Antibody Fv variants against a Comamonadaceae DUF6471 domain-containing protein

The starting design was an antibody Fv whose heavy and light loops sat across two helices and a neighbouring loop of the target, a DUF6471 domain-containing protein from Comamonadaceae. All structures and binding effects here were calculated rather than measured.

Target sequence: MTTRTTAASSSQTPEWAEWEELAWSTLVDAMKQHKVGYKVLSRELEKFGIYESPGQLNRKVNRKKFSAAFLLACLEAIDPDGEG

Starting design: VH: DVQLQESGPSLVKPSQTLSLTCSVTGDSITNKPWSWIRKFPGNRLEYMGYVLRVGLTYYNPSLKSRISITRDTSKNQYYLDLNSVTTEDTATYYCANRSLRYWGQGTLVTVSA VL: DIVLTQSPATLSVTPGNSVSLSCRASQSIESYLHWYQQKSHESPRLLIKFATTLLSGIPSRFSGSGSGTDFTLSINSVETEDFGMYFCQQDYSNPFTFGGGTKLEIK

In silico complex, binder last:
Amino acid sequence: MTTRTTAASSSQTPEWAEWEELAWSTLVDAMKQHKVGYKVLSRELEKFGIYESPGQLNRKVNRKKFSAAFLLACLEAIDPDGEG
Amino acid sequence: DVQLQESGPSLVKPSQTLSLTCSVTGDSITNKPWSWIRKFPGNRLEYMGYVLRVGLTYYNPSLKSRISITRDTSKNQYYLDLNSVTTEDTATYYCANRSLRYWGQGTLVTVSA
Amino acid sequence: DIVLTQSPATLSVTPGNSVSLSCRASQSIESYLHWYQQKSHESPRLLIKFATTLLSGIPSRFSGSGSGTDFTLSINSVETEDFGMYFCQQDYSNPFTFGGGTKLEIK
């Protein structure tokens, strides 16, 4: 989790940009795996009391600077029944 | 296979706390969101609330001040506590996952003086 | 709260005939409507998820249709094992709610 694959940088102080890219890819990859688009993500987040339109979510995700709380809520919403 | 079983008292006095346990086998309790459902006399069903995989809860507003859903991951169990019960809380209580695919057998709880 | 209204309350049918059960929502729930069967002394059993998707192991004589506010559960050629209560349930928004049920009984 704290390191990339075997081709990872030899630096021990990765820049925040690399961590932001990892957070973005983690979220986008989970959406692809579960076949969840922004419309469905929006609907599931509303069940948690989080009100963001599909367009707002698309923009927020792709800025790559979303909060940890946003990431955790989205990951929960993507697989709301725990089916893997 | 995921299996759920409710346990707890069948008789509770008014003003007391109704406490039920759901024992889960066939999956880790942290892998799914879990819920409590009740069925009143007359066949009315109520979705009481659920706990997410991350541990946050949602409670039906009709019960929010009285209901608590908690988990004990070491026992693979989750619980319902319903405070200050009245005879109107008499129902068959079911544990289930959030999407209601897997259900326990149900347990009748009667609230009576 | 989203109210789900099921009709009729009771439906009497001779085995072999087909029936349709109605569920209407007080506002659009898109396709977030699920159908359950409950026989006497049993737990509810999920039949159809997301309005139209038949669960594995449920006989193909069961089908679901509709979206928005108007939903139908159809049973082609009712068998004696099909008698019991049928409930619709929405998980479009909290609190999740159930319909009042339709009792399917032998004519």

Numbering is sequential along each chain. Residues marked heavy or light belong to the binder, and all others to the target. The heavy chain covered Phe48 and the acidic stretch from Glu76 to Gly82, while the light chain lay against Arg43 and Lys47.

The first variant was heavy L52G + V54I. Heavy Leu52 had packed against Phe48 and Glu76, and heavy Val54 against Glu76. The variant was predicted to bind less tightly than the starting design. Both new residues only grazed Glu76, and removing the leucine side chain probably left Phe48 less covered.

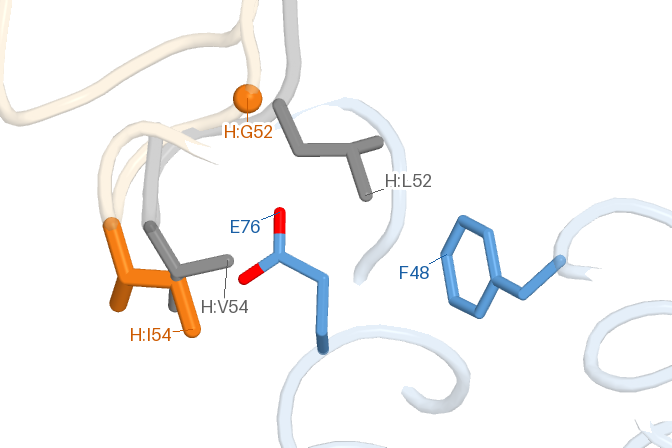
Heavy L52G + V54I beside Phe48 and Glu76, with old side chains gray, new ones orange and target residues blue. In every panel, a dashed line is a polar contact in that particular model; the text goes by what most predictions agree on, which may be fewer bonds.

Heavy P33E + light D91R replaced a proline resting on Pro80 and Asp81 and an aspartate whose backbone hydrogen-bonded to Lys47. The computed verdict was greatly reduced binding. No reliable pose emerged, but each change plausibly put a charge beside a like one.

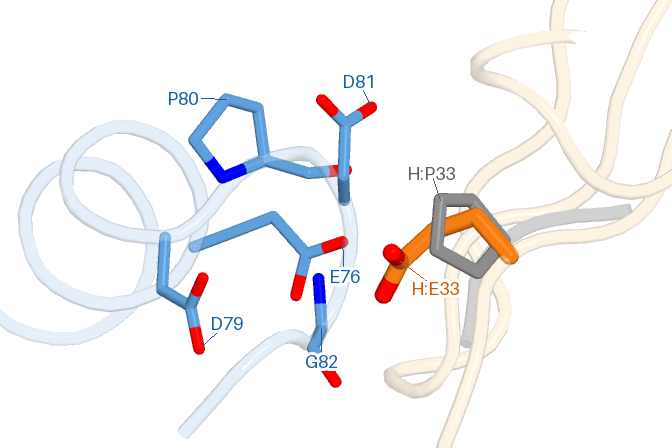
Heavy P33E overlaid on the earlier pose, near Glu76, Pro80 and Asp81.

Heavy P33Q + light Y92W changed the same proline and a tyrosine lying against Arg43. The predicted effect on binding was an improvement, making this the running best. Heavy Gln33 hydrogen-bonded to Glu76 and the Pro80 backbone, while light Trp92 kept the tyrosine's contacts. A neutral amide likely suited this acidic patch, though either change could have contributed.

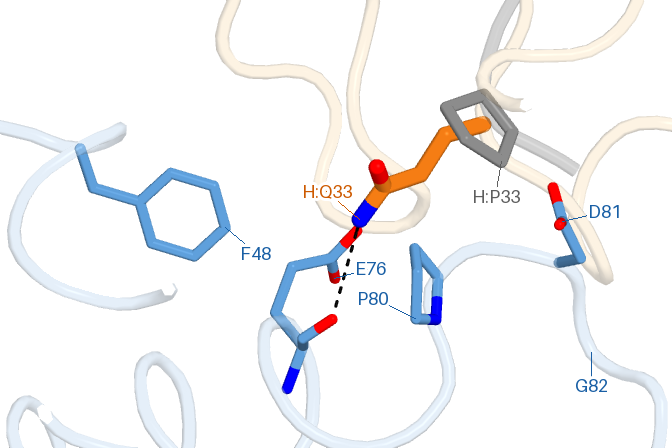
Heavy P33Q with Phe48, Glu76, Pro80 and Asp81.

In heavy R53K + S99D, the outgoing arginine had formed a salt bridge with Glu76 and hydrogen bonds to the backbone of Leu75, Glu76 and Asp79, and the serine had bonded to Asp81. The mutant was expected to bind far less avidly than the running best. Heavy Lys53 kept the salt bridge but lost the hydrogen bonds. Heavy Asp99 sat close to Asp81, making repulsion a likely cause.

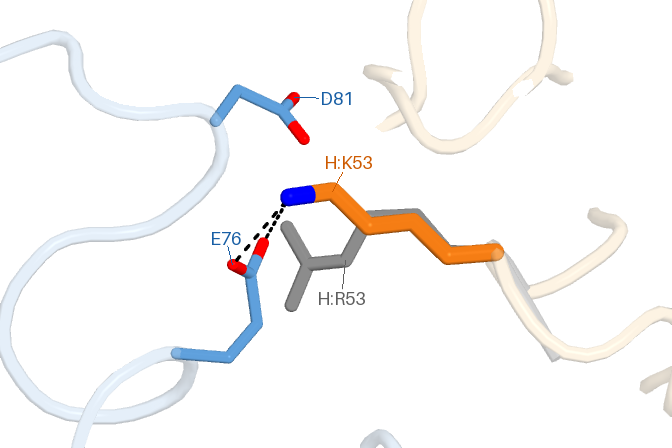
Heavy R53K with Glu76 and Asp81, the earlier binder overlaid on the new pose.

Heavy R53I + R98K replaced that arginine again, along with one that paired with Glu44 and packed against Pro80 near Lys47. The modelled complex weakened sharply. Heavy Ile53 still touched Glu76 but could offer it no charge, and heavy Lys98 made no lasting contact. The lost salt bridges probably mattered.

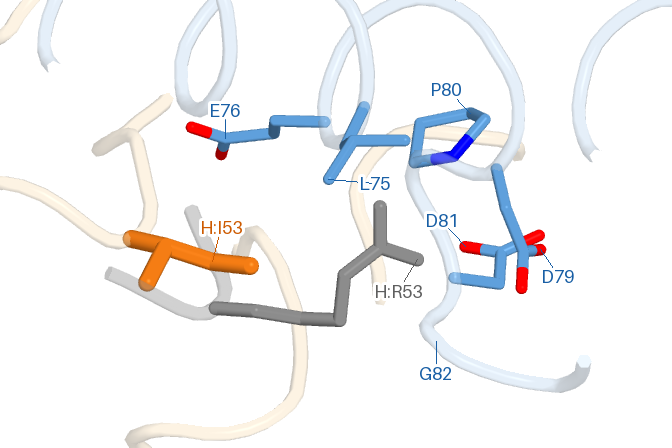
Heavy R53I beside the stretch from Leu75 to Gly82.

Next came heavy Y58K + R98W + Y102R + light Y32F. Heavy Tyr58 had packed and hydrogen-bonded at Phe48, heavy Arg98 had paired with Glu44, heavy Tyr102 had brushed Glu83, and light Tyr32 had rested on Arg43. The variant was predicted to bind less tightly. Heavy Trp98 packed against Lys47, Phe48 and Pro80, and light Phe32 added Val40, but heavy Lys58 left Phe48 and heavy Arg102 stayed peripheral. The added packing apparently did not offset the losses.

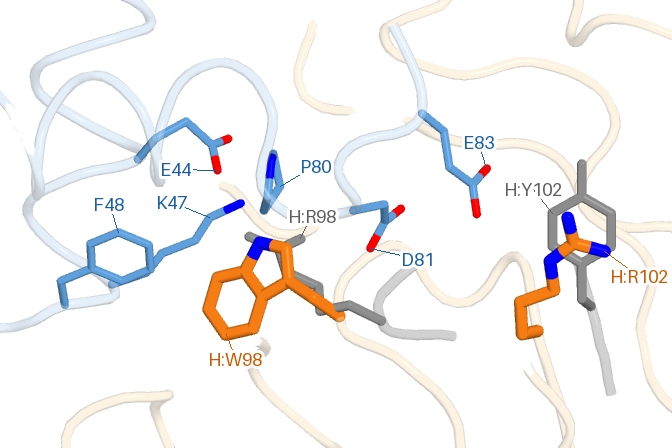
Heavy R98W + Y102R with Glu44, Lys47, Phe48, Pro80 and Glu83.

Heavy Y58I + S99T changed the tyrosine on Phe48 and the serine bonded to Asp81. The computed verdict was improved binding, and both changes entered the running best. Heavy Ile58 packed against Phe48 without the hydrogen bond. Heavy Thr99 kept the Asp81 bond and also touched Pro80, probably through its extra methyl group, and heavy Asn31 gained a backbone bond to Gly82.

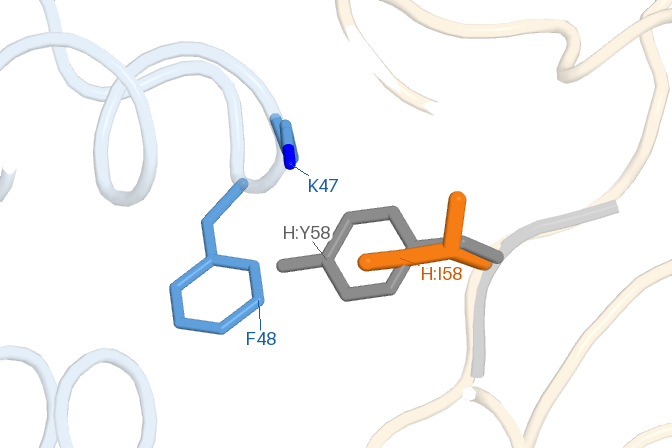
Heavy Y58I beside Lys47 and Phe48.

Heavy K32L + light F96I replaced a lysine that packed against Asp81 and bonded to its backbone, and a phenylalanine lying against Lys47. The predicted effect was a large reduction in binding. Heavy Leu32 kept only the packing, and light Ile96 lost steady contact. A lost charge near the acidic loop and a lost ring against the lysine's carbon chain could both have counted.

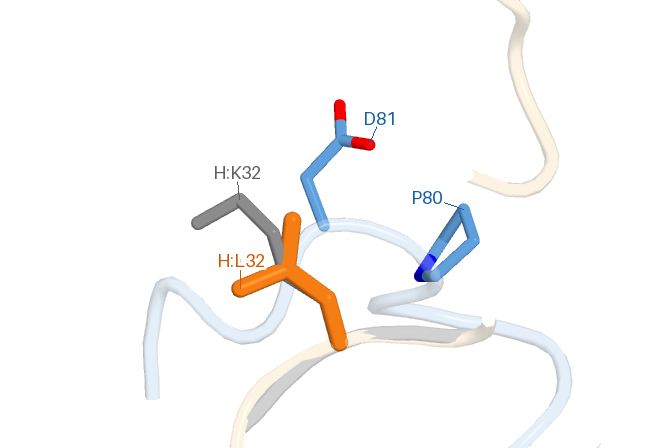
Heavy K32L beside Pro80 and Asp81.

Heavy R53Y + N97S + T99P + light N94D altered the arginine now paired with Asp79, both hydrogen-bond partners of the Asp81 side chain, and an asparagine bonded to the Lys47 backbone. The mutant was expected to bind much less avidly. Its pose was too uncertain to read, although proline could not have replaced the threonine's hydroxyl, nor tyrosine the arginine's charge.

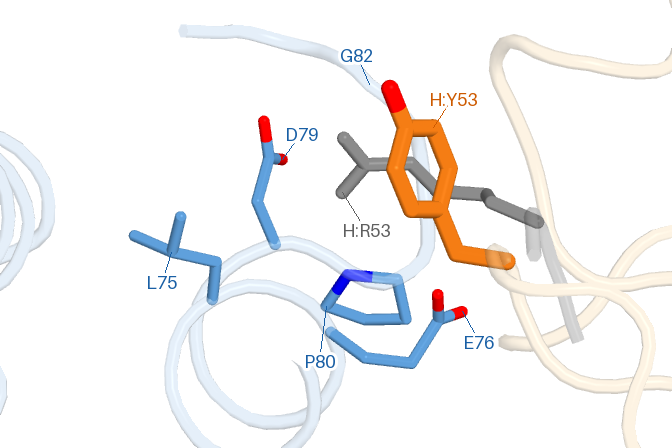
Heavy R53Y overlaid on the earlier pose, near Glu76, Asp79 and Pro80.

In heavy V54T + N97Y + T99S + light E30D, the valine had contacted Glu76, the asparagine and threonine had bonded to Asp81, and the glutamate had paired with Lys39. The modelled complex weakened. The new heavy residues only skimmed the target, and light Asp30, perhaps too short, lost the salt bridge. With so many losses, no single change could be blamed.

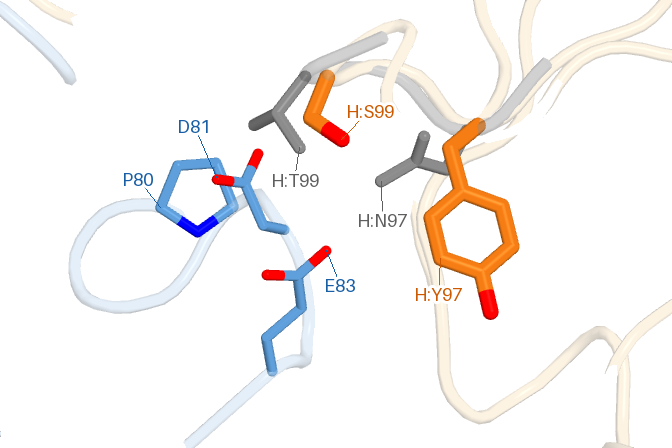
Heavy N97Y + T99S with Pro80, Asp81 and Glu83.

Heavy N31S + I58Y changed the asparagine whose backbone bonded to Gly82 and returned tyrosine to the position against Phe48. The variant was predicted to bind far less tightly. Heavy Ser31 kept the backbone bond and heavy Tyr58 regained its old contacts, while heavy Val54 stopped packing against Glu76. These small shifts did not explain so large a drop.

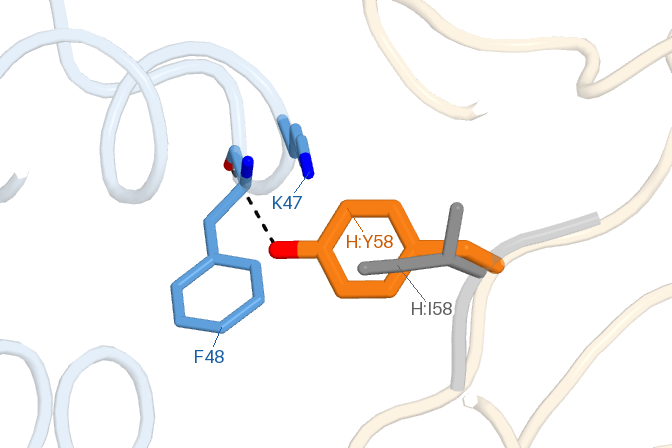
Heavy I58Y beside Lys47 and Phe48.

Heavy N31S + R53V + N97L + T99L replaced residues bonded to Gly82, Asp79 and Asp81. The computed verdict was strongly reduced binding. Heavy Val53 held Glu76 but lost Asp79, neither leucine could hydrogen-bond to Asp81, and heavy Ser31 hardly reached Gly82. Nonpolar side chains probably left the carboxylates without partners.

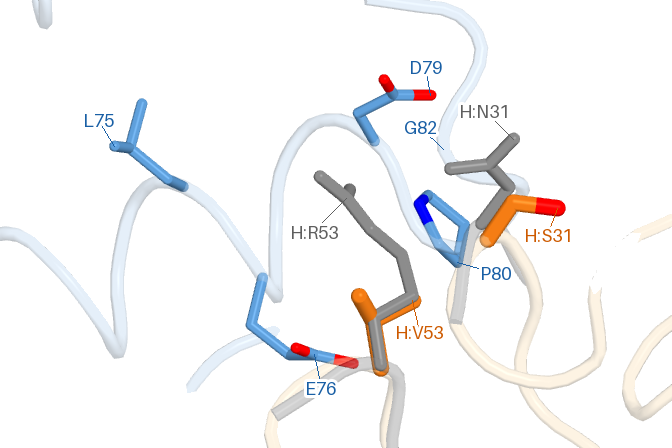
Heavy N31S + R53V with Glu76, Asp79, Pro80 and Gly82.

Heavy R53H + light D91Q changed the arginine paired with Asp79 and the aspartate beside Lys47. The predicted effect was a steep reduction in binding. Heavy His53 bonded to Glu76 and the Pro80 backbone but lost Asp79, and light Gln91 kept the backbone bond to Lys47. Histidine, shorter and mostly uncharged, seemed a poor substitute for the salt bridge.

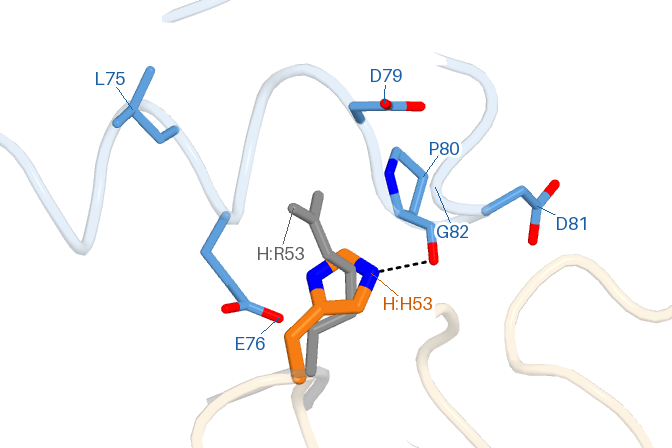
Heavy R53H with Glu76, Asp79 and Pro80.

In heavy I29V + R53K + light L55M + S93A, only the arginine had been firmly engaged, at Glu76 and Asp79. The serine had brushed Arg43, and the other two had made no steady contact. The mutant was expected to bind more avidly and became the running best. Heavy Lys53 preserved the arginine's contacts, and heavy Asn31 added a bond to Gly82. The source of the gain was unclear, but lysine's fit here suggested that heavy S99D had driven the earlier drop with R53K.

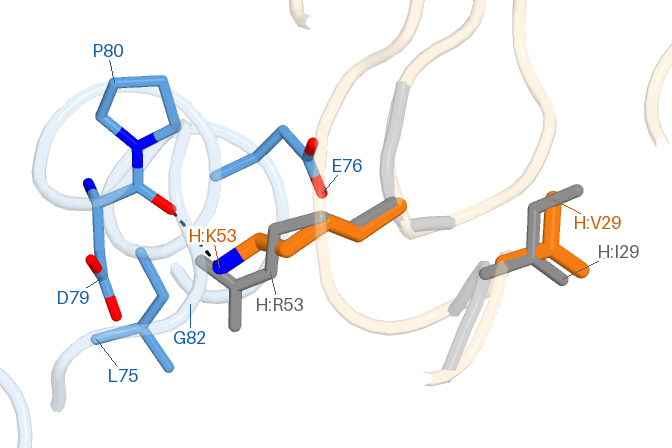
Heavy I29V + R53K with Leu75, Glu76, Asp79 and Pro80.

Heavy K32D + V54L replaced the lysine at Asp81 and the valine at Glu76. The modelled complex weakened greatly. No dependable pose was found, but reversing a charge beside Asp81 plausibly caused repulsion.

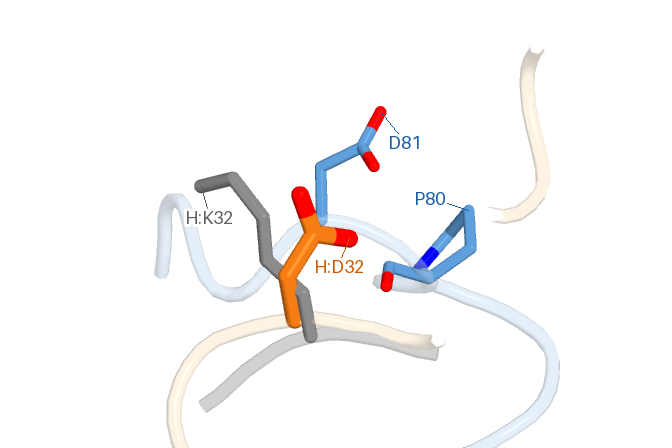
Heavy K32D overlaid on the earlier pose, near Pro80 and Asp81.

Heavy N97A + light D91T changed the asparagine bonded to Asp81 and the aspartate bonded to Lys47. The variant was predicted to bind less tightly. Heavy Ala97 lost contact, while light Thr91 kept the backbone bond, and heavy Arg101 newly paired with Glu83. The missing Asp81 bond, or the lost negative charge near Lys47, may have outweighed that gain.

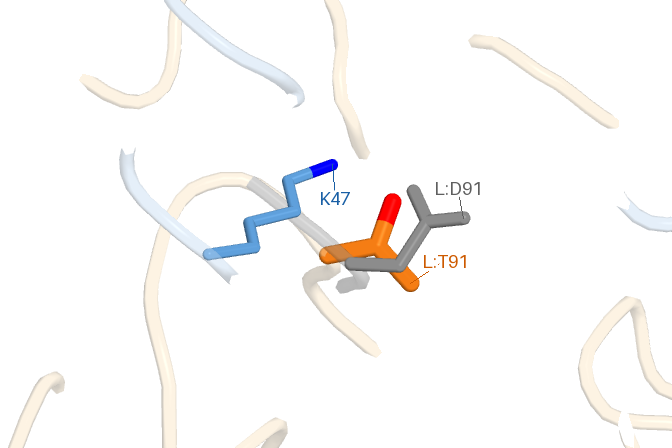
Light D91T beside Lys47.

The overall best carried heavy I29V + P33Q + R53K + Y58I + S99T and light L55M + Y92W + S93A. It had a confidently modelled interface and was predicted to bind far better than the starting design.

Final design: VH: DVQLQESGPSLVKPSQTLSLTCSVTGDSVTNKQWSWIRKFPGNRLEYMGYVLKVGLTIYNPSLKSRISITRDTSKNQYYLDLNSVTTEDTATYYCANRTLRYWGQGTLVTVSA VL: DIVLTQSPATLSVTPGNSVSLSCRASQSIESYLHWYQQKSHESPRLLIKFATTLMSGIPSRFSGSGSGTDFTLSINSVETEDFGMYFCQQDWANPFTFGGGTKLEIK

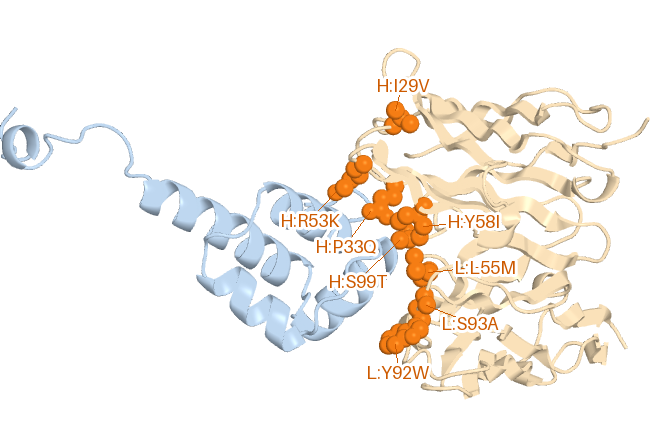
The whole final complex, with the target pale blue, the binder pale orange and side chains that differ from the start as orange spheres.

Since changes always came in groups, preferences at single positions remain inferences. Against the acidic stretch from Glu76 to Asp81, the predictions favored long positive side chains, with lysine at heavy 32 and lysine or arginine at heavy 53. They also favored neutral hydrogen-bond donors there: heavy Gln33, Asn97 and Thr99. Nonpolar packing came from heavy Leu52 and Ile58 at Phe48 and heavy Val54 at Glu76. The basic helix was best met by aromatic rings, light Tyr32 and Trp92 on Arg43 and light Phe96 on Lys47, with light Glu30 reaching Lys39 and light Asp91 beside Lys47. The predictions argued against acidic residues at heavy 32, 33 or 99, uncharged ones at heavy 53, and trading the hydrogen bonds to Asp81 for nonpolar contact.